The target was an immunity protein from a contact-dependent growth inhibition system of Enterobacterales, or possibly one domain of it. The site lay mostly on helices and their neighbouring loops, and the binder was an antibody Fv.

Target sequence: MDADMSKLCEMDNLVVAYFGQDCDIFDPDMDFDNLLNEYLATSHPFNLRMLLANIQEFEQDPDGLAIFSERYKHDFWPDRWDMTAEQWIGIVKERVINNLHTNGHSSELSHF

Starting design: VH: QVQLQQSGPGLVKPSGTLSLTCAVSGAPMNSDQRYSWVRQSPGRGLEWIGGIFVTGSAYYSPSLKSRVTMSVDQPKNQFSLHLTSVTAADTAVYYCARVAGGDFYWGQGTLVTVSS VL: DIQLTQSPSSLSVSVGDRVTITCRASQAIYFNLAWYQQKPGKAPKLLLYAASYLESGVPSRFSGSGSGTDFTLTISSLQPEDFATYYCQHLGLLTFFGGGTKVEIK

Predicted structure:
Amino acid sequence: MDADMSKLCEMDNLVVAYFGQDCDIFDPDMDFDNLLNEYLATSHPFNLRMLLANIQEFEQDPDGLAIFSERYKHDFWPDRWDMTAEQWIGIVKERVINNLHTNGHSSELSHF
Amino acid sequence: QVQLQQSGPGLVKPSGTLSLTCAVSGAPMNSDQRYSWVRQSPGRGLEWIGGIFVTGSAYYSPSLKSRVTMSVDQPKNQFSLHLTSVTAADTAVYYCARVAGGDFYWGQGTLVTVSS
Amino acid sequence: DIQLTQSPSSLSVSVGDRVTITCRASQAIYFNLAWYQQKPGKAPKLLLYAASYLESGVPSRFSGSGSGTDFTLTISSLQPEDFATYYCQHLGLLTFFGGGTKVEIK
Repeated sequence: MDADMSKLCEMDNLVVAYFGQDCDIFDPDMDFDNLLNEYLATSHPFNLRMLLANIQEFEQDPDGLAIFSERYKHDFWPDRWDMTAEQWIGIVKERVINNLHTNGHSSELSHF
Repeated sequence: QVQLQQSGPGLVKPSGTLSLTCAVSGAPMNSDQRYSWVRQSPGRGLEWIGGIFVTGSAYYSPSLKSRVTMSVDQPKNQFSLHLTSVTAADTAVYYCARVAGGDFYWGQGTLVTVSS
Repeated sequence: DIQLTQSPSSLSVSVGDRVTITCRASQAIYFNLAWYQQKPGKAPKLLLYAASYLESGVPSRFSGSGSGTDFTLTISSLQPEDFATYYCQHLGLLTFFGGGTKVEIK
């Protein structure tokens, strides 16, 4: 079943474009911090706010981790960084929030 | 306010090495910002060369990767570009930039001419 | 890797014209496409991010659309200050620029 490209969320961008199966072409060491630093540097504050909203949606659903794992089952394996999906999401959330505070975009955090 | 000031020679001989430095002022270099080099020529427009983090981790344009090196000197709050084996095709205005929040914050630009 | 192909390479237009510039990516980049405006002697200025969202302070006559591989920048009614060169850009692990579109006032 083809995904509807008009409904792409920011989590798709982070997972597929930065942490997807091809990330070793760009960072042979597959370092979590390097990949996340690239995402944080290259993403507009609006994109980071959208990501926080996507994370909130997963967190509010009792089945959210299962939905996340099923959506990305072919693109993403967080055990490559000795993490579960829940741990990975939690670290990403913390880093995005800290980035928005540090770079003077705290207004993007008003609903989170 | 963070500002970028470029330095380096504007003339390089063919087969030589192009070397430029960008000084960051106003704040220490930030670990979650990318420090990049971009060049612009009339025939090719804007061309990204590479980016580096203060950790020393660097990513380079695939077309230039074999000839390019970037480095960071944190004590001096500077980052640098080295491009080897230059030809006339490397003549361009070279910009350093700080990449943060999905945007580029540009230095003043340096015209580098590759000529005998 | 990713190549961005802009069309046209130049335009000659009049004030008030609707201008459309296209950018095609050689592979899917989702909505990770920005548009920049550059005037002579100046560094490029961000106009749109994430394909369709206006940067703060950018006039509403600018709009963008597209996702995946095909993207469009539209100026609904060209103003004299819009004479410039426009670049699409993919910003991710690596950075790629389109070849540019020079918009000249007829």

All structures and binding outcomes here were computed, not measured in experiments. Numbering runs sequentially along each chain. Binder residues are marked VH or VL, and unmarked residues belong to the target. Each variant was built on the best design so far, the parent sequence.

At the start, VH R34 formed a salt bridge with E38, CDR-H2 lay against N34, N37 and E38, and CDR-H3 met the backbone at A41 and S43. The VL loops covered N13, Y18, F26, T42 and F46.

VH G102R + VL Y49M changed a CDR-H3 glycine that made backbone hydrogen bonds with A41 and S43, and a framework tyrosine resting on H44 and F46. Compared with the parent sequence, the pair produced much looser predicted binding. No reliable complex emerged, so neither a disturbed loop nor the lost ring could be singled out.

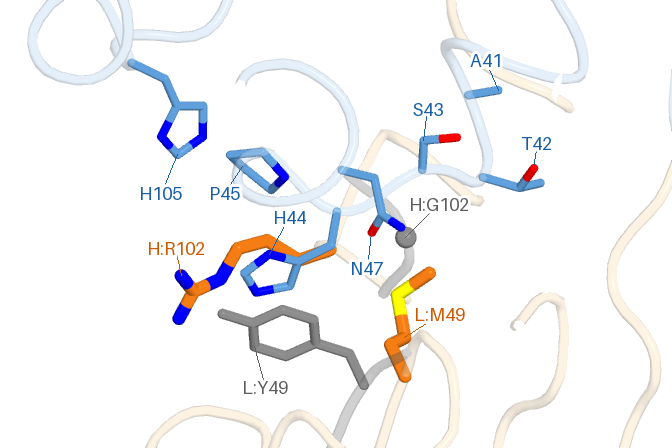
VH G102R + VL Y49M near target A41, S43 and H44, with old side chains gray, new ones orange and target residues blue. Each close-up shows one of several predicted models, with close polar atoms joined by dashes; the description keeps to bonds found in a majority of the models.

VH V99W + VH G102S altered the same glycine and a CDR-H3 valine that grazed A41. The variant was predicted to lose much of its affinity. Its placement was uncertain, though tryptophan's bulk or serine's narrower range of backbone angles may have reshaped the loop.

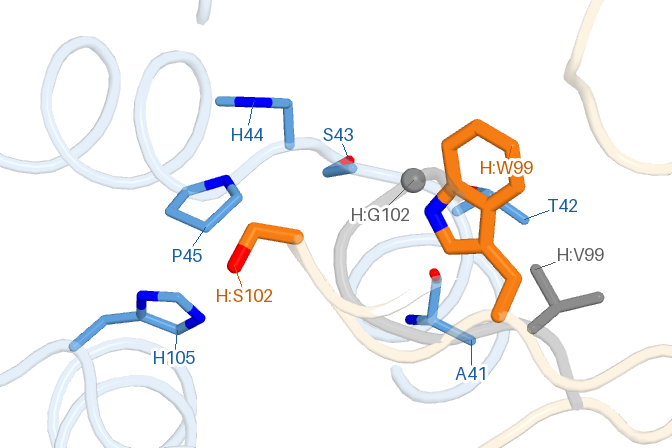
VH V99W + VH G102S, overlaid on the parent's pose, near target A41, T42 and S43.

VH S31D + VH A100E put acids at positions in CDR-H1 and CDR-H3 that lightly touched N37 and A41, respectively. Carrying them, the binder was expected to attach less firmly. Both stayed marginal, the glutamate also brushing N103, and VH D32 lost its hydrogen bond to N99. Added negative charge without a partner probably suited this acidic target poorly.

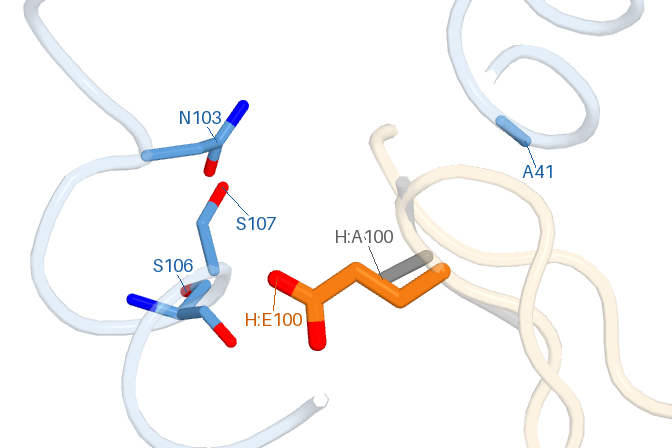
VH A100E beside target A41 and N103.

VH D32R + VH S57T + VL E55G + VL G92D replaced the hydrogen-bond partners of N99, N34 and H44, respectively, and a CDR-L3 glycine skirting Y18, E38 and T42. Together they gave far looser modelled binding. With no dependable structure, the cost could not be divided among the mutations.

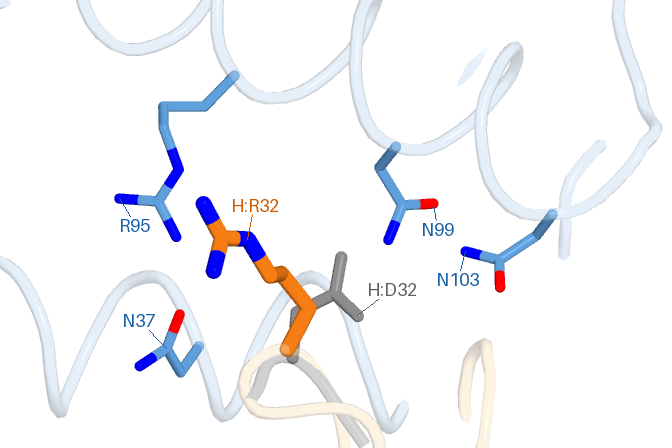
VH D32R, overlaid on the parent's pose, near target N37, R95 and N99.

VH G102R + VL Y30K changed the glycine bonded to A41 and S43, and a CDR-L1 tyrosine lying against V16. The variant was predicted to lose affinity heavily. Again no convincing complex formed. That result had now accompanied VH G102R twice, casting suspicion on the arginine without isolating it.

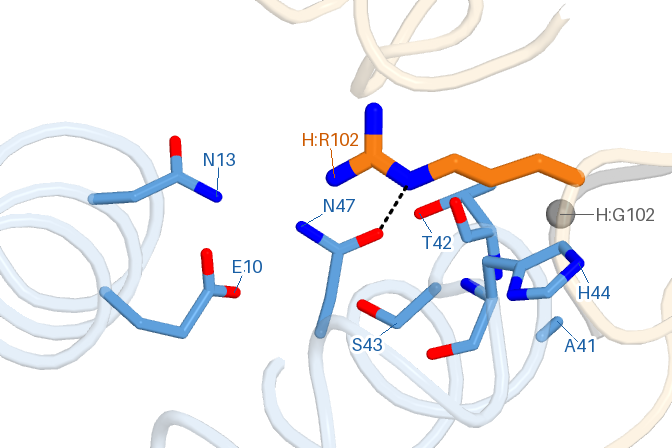
VH G102R near target A41, T42, S43 and H44.

VH D32I + VH S57T + VL Y30W + VL E55H again replaced the partners of N99, N34 and H44, along with the tyrosine on V16. This binder was expected to hold on less firmly. The tryptophan settled against D12 and N13, and VH G101 gained a backbone bond to H44, but the replaced residues' hydrogen bonds all disappeared. Those losses probably outweighed the gains.

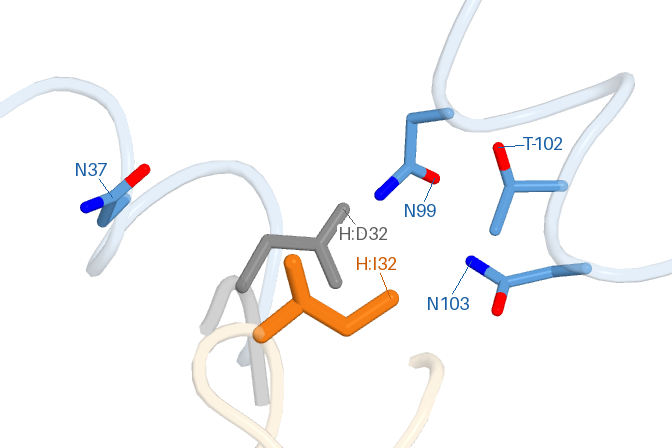
VH D32I near target N37, N99 and N103.

VH S31A + VH S57N + VH G102D + VL G92T changed the serine brushing N37, the serine bonded to N34, the glycine bonded to A41 and S43, and the glycine near Y18 and T42. Predicted binding was much looser than for the parent sequence. No trustworthy arrangement was found, and losing two flexible glycines was only one possible explanation.

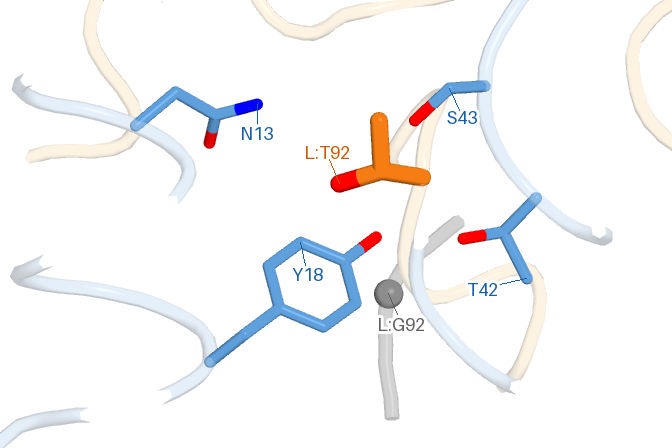
VL G92T, overlaid on the parent's pose, near target Y18 and T42.

VH S31T + VH D32L + VH R34L + VL Y49F altered the CDR-H1 residues that grazed N37, bonded to N99 and paired with E38, plus the tyrosine on H44 and F46. The variant lost predicted affinity. Phenylalanine kept the tyrosine's contacts and threonine still grazed N37, but the leucines made only slight contact, and VH Y59 slipped off E38. Leaving E38 without its positive partner was a likely cost.

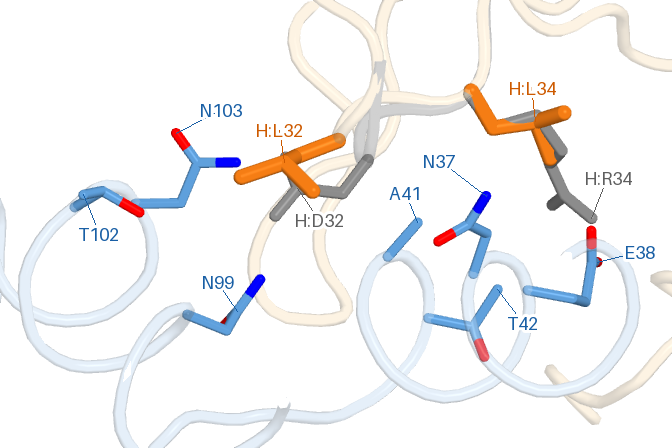
VH D32L + VH R34L near target E38, A41 and N99.

VL G92S + VL L94F changed two CDR-L3 residues, the glycine skirting Y18, E38 and T42 and a leucine against F26. The binder was predicted to attach with about equal firmness. Both replacements kept the old contacts, and VH D32 came to rest on L40. A small serine and another hydrophobic side chain were apparently tolerated, but the parent sequence stayed unchanged.

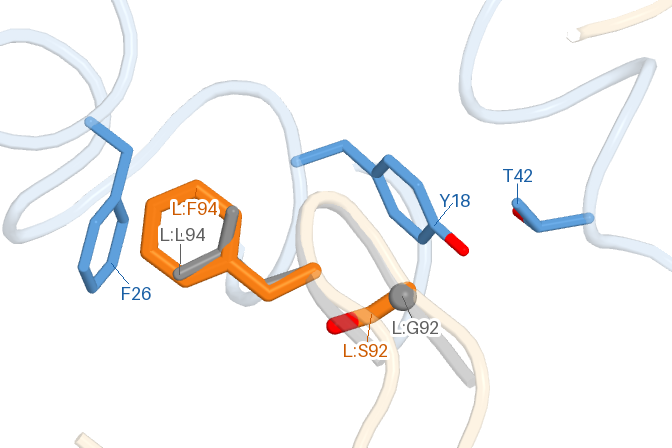
VL G92S + VL L94F near target Y18, F26 and T42.

VL Y30F + VL L91N changed the tyrosine on V16 and a CDR-L3 leucine against T42. The pair produced tighter predicted binding and became the parent sequence. Phenylalanine spread across D12, N13 and V16, while asparagine kept the T42 contact and hydrogen-bonded to its backbone. Broader packing and an amide able to satisfy a backbone group may both have helped, even though VH D32 lost its bond to N99.

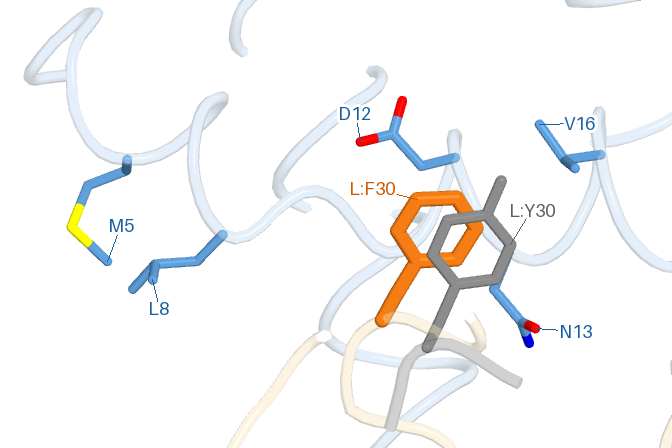
VL Y30F near target D12, N13 and V16.

VH D32F + VL N32E + VL Y53S + VL G92Y replaced an aspartate now only grazing the N99 region, an asparagine bonded to N13, a CDR-L2 tyrosine on F46 and the glycine near A17, Y18 and T42. The variant was expected to lose a great deal of affinity. It could not be placed reliably, and lost contacts or crowding by the new rings were both plausible causes.

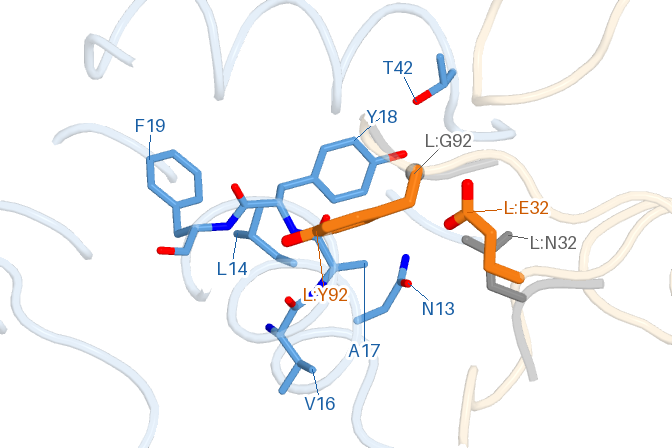
VL N32E + VL G92Y, overlaid on the parent's pose, near target N13, Y18 and T42.

VH D32L + VL F31L changed that aspartate and a CDR-L1 phenylalanine now lying against E10 and M50. Carrying both, the binder was predicted to attach far less firmly. VH L32 stayed marginal and VL L31 merely brushed M50. Although VL L93 reached C23, the bonds from VH G102 to S43 and VL E55 to H44 vanished. The leucines seemingly offered little in exchange, though these contacts hardly explained so large a drop.

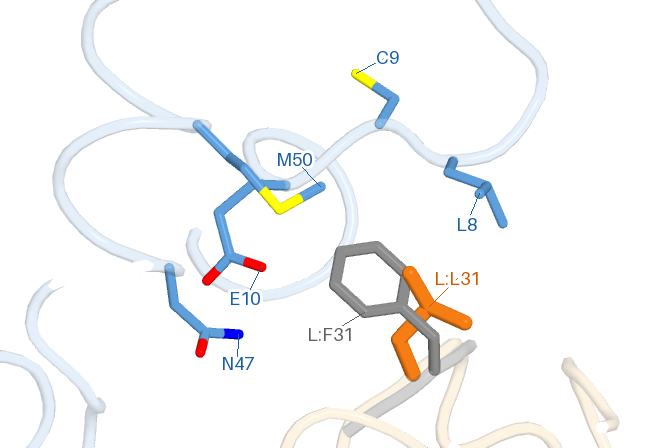
VL F31L near target E10, N47 and M50.

VH V99T + VH A100I + VH G101P + VL L93I changed three CDR-H3 residues, which respectively lay on T42, grazed A41 and bonded to its backbone, plus a CDR-L3 leucine against Y18, L35 and E38. Modelled binding was looser. VL I93 added F26, VL G92 bonded to Y18 and the proline met P45, but both VH P101 and VH G102 lacked the bond to A41. Proline has no backbone NH and stiffens a loop, making it a likely culprit.

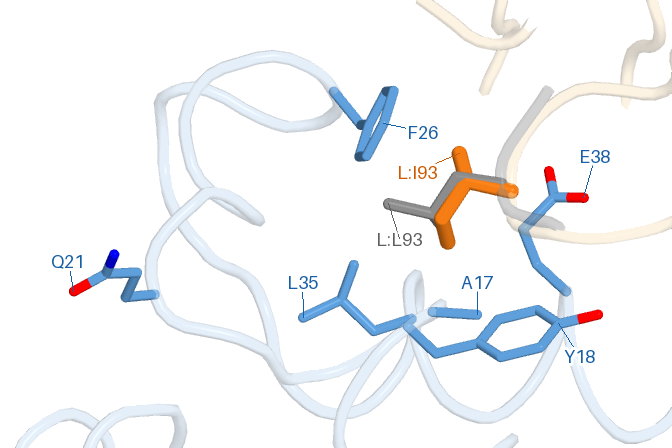
VL L93I near target Y18, F26, L35 and E38.

VH A100R + VL H90K put long, positive side chains in CDR-H3 and CDR-L3, where the old residues had just brushed A41 and N13. The variant was predicted to lose affinity sharply. The antibody adopted a different pose, with the lysine forming a salt bridge to D22 and the arginine finding no stable partner. That bridge apparently could not replace the original fit.

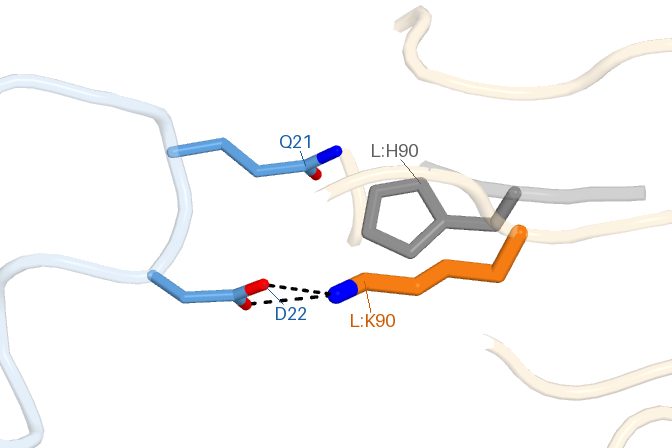
VL H90K near target Q21 and D22, with the parent overlaid on the variant's pose.

VH S57T + VL F30R changed the serine bonded to N34 and the ring spanning D12, N13 and V16. The binder was expected to attach less firmly. Threonine kept the bond and VL N32 gained one to N47, but arginine lay only against D12, without a salt bridge, and VL F31 left E10. Losing the ring's coverage was a plausible cost, although the threonine could not be cleared.

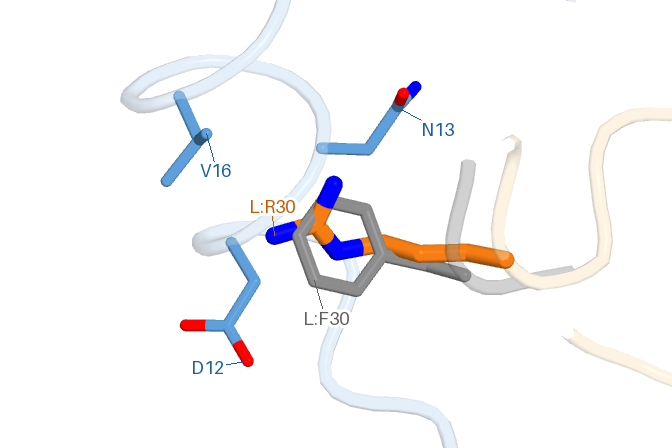
VL F30R near target D12, N13 and V16.

VH Y59R + VH A100L + VL F31N + VL L93I changed a CDR-H2 tyrosine on E38, the alanine grazing A41, the phenylalanine on E10 and M50, and the leucine on Y18, L35 and E38. The combination gave tighter predicted binding and was carried forward. Arginine formed a salt bridge with E38, bonded to the F26 backbone and lay against D27. VL N31 bonded to N47, VL I93 covered Y18 and F26, and VH L100 brushed A41 and N103. The new polar pairings probably outweighed the lost bonds to N34 and S43 and lost packing on V16.

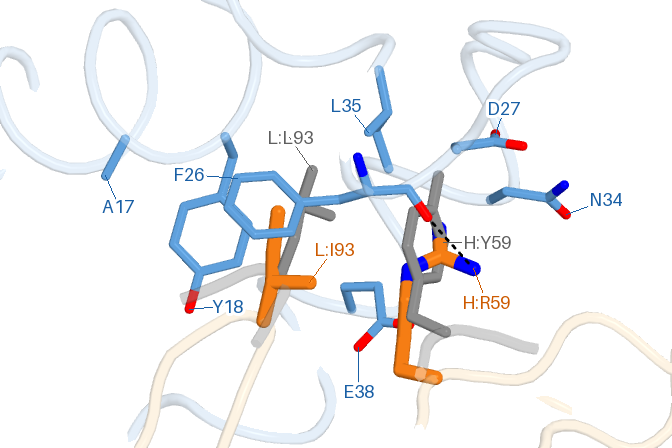
VH Y59R + VL L93I near target Y18, F26, D27 and E38.

VH F53L + VH G101N changed a CDR-H2 ring against N37, E38 and A41, and a glycine bonded to the A41 backbone. The variant gained predicted affinity and became the parent sequence. Leucine lay against N34 and E38. Asparagine kept the A41 bond, touched P45, and bonded to N99 and the L40 backbone. Nearby, VH D32 regained its bond to N99 and the VH S31 backbone bonded to N37. This richer network likely helped, though neither mutation was tested alone.

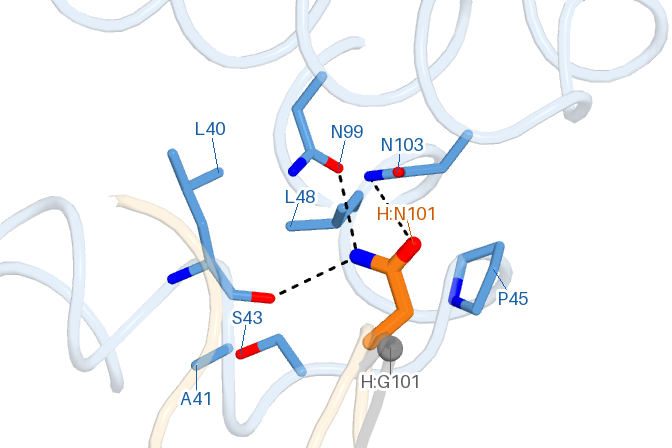
VH G101N near target L40, A41, P45 and N99.

VH G102Y + VL A50R changed the glycine bonded to A41 and a CDR-L2 alanine against F46. The binder was predicted to attach less firmly. Tyrosine kept the backbone bond and lay along T42, S43 and H44, showing that a large residue could fit. Arginine formed a salt bridge with E10 and bonded to S43. However, VL N31 and VL N32 both lost their bonds to N47, and VH R59 no longer lay against E38. The new contacts may have displaced more useful ones.

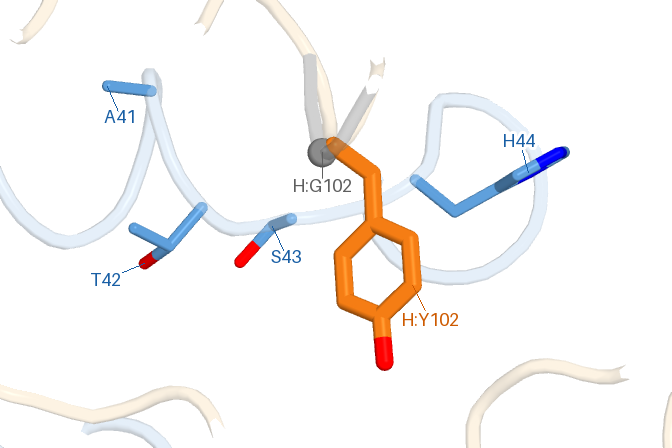
VH G102Y near target A41, T42, S43 and H44.

The best design overall carried VH F53L + VH Y59R + VH A100L + VH G101N + VL Y30F + VL F31N + VL L91N + VL L93I. Its interface was modelled with confidence, and its predicted binding was far tighter than at the start.

Final design: VH: QVQLQQSGPGLVKPSGTLSLTCAVSGAPMNSDQRYSWVRQSPGRGLEWIGGILVTGSARYSPSLKSRVTMSVDQPKNQFSLHLTSVTAADTAVYYCARVLNGDFYWGQGTLVTVSS VL: DIQLTQSPSSLSVSVGDRVTITCRASQAIFNNLAWYQQKPGKAPKLLLYAASYLESGVPSRFSGSGSGTDFTLTISSLQPEDFATYYCQHNGILTFFGGGTKVEIK

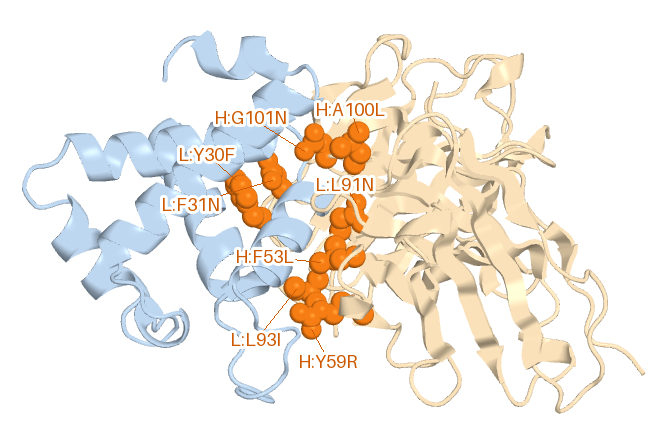
The final complex, with the target pale blue, the binder pale orange and mutated side chains as orange spheres.

The predictions favored a binder that met E38 with positive charge, from arginines at VH 34 and VH 59, and ran its CDR-H3 backbone along A41. They favored asparagine at VH 101 for N99 and the L40 backbone, at VL 31 and VL 32 for N47, and at VL 91 against T42. Small hydroxyl residues at VH 55 and VH 57 supplied hydrogen bonds to N34 and D29. Aromatic rings at VL 49 and VL 53 covered F46, with an aliphatic residue at VL 93 on Y18 and phenylalanine at VL 30 along the helix bearing C9 and N13.

Because mutations always came in groups, the cautions were inferences too. The predictions favored keeping glycine at VH 102, aspartate at VH 32 and a small residue at VL 92. They argued against proline at VH 101, charge at VH 100 or VL 30, and new salt bridges won at the expense of the existing fit.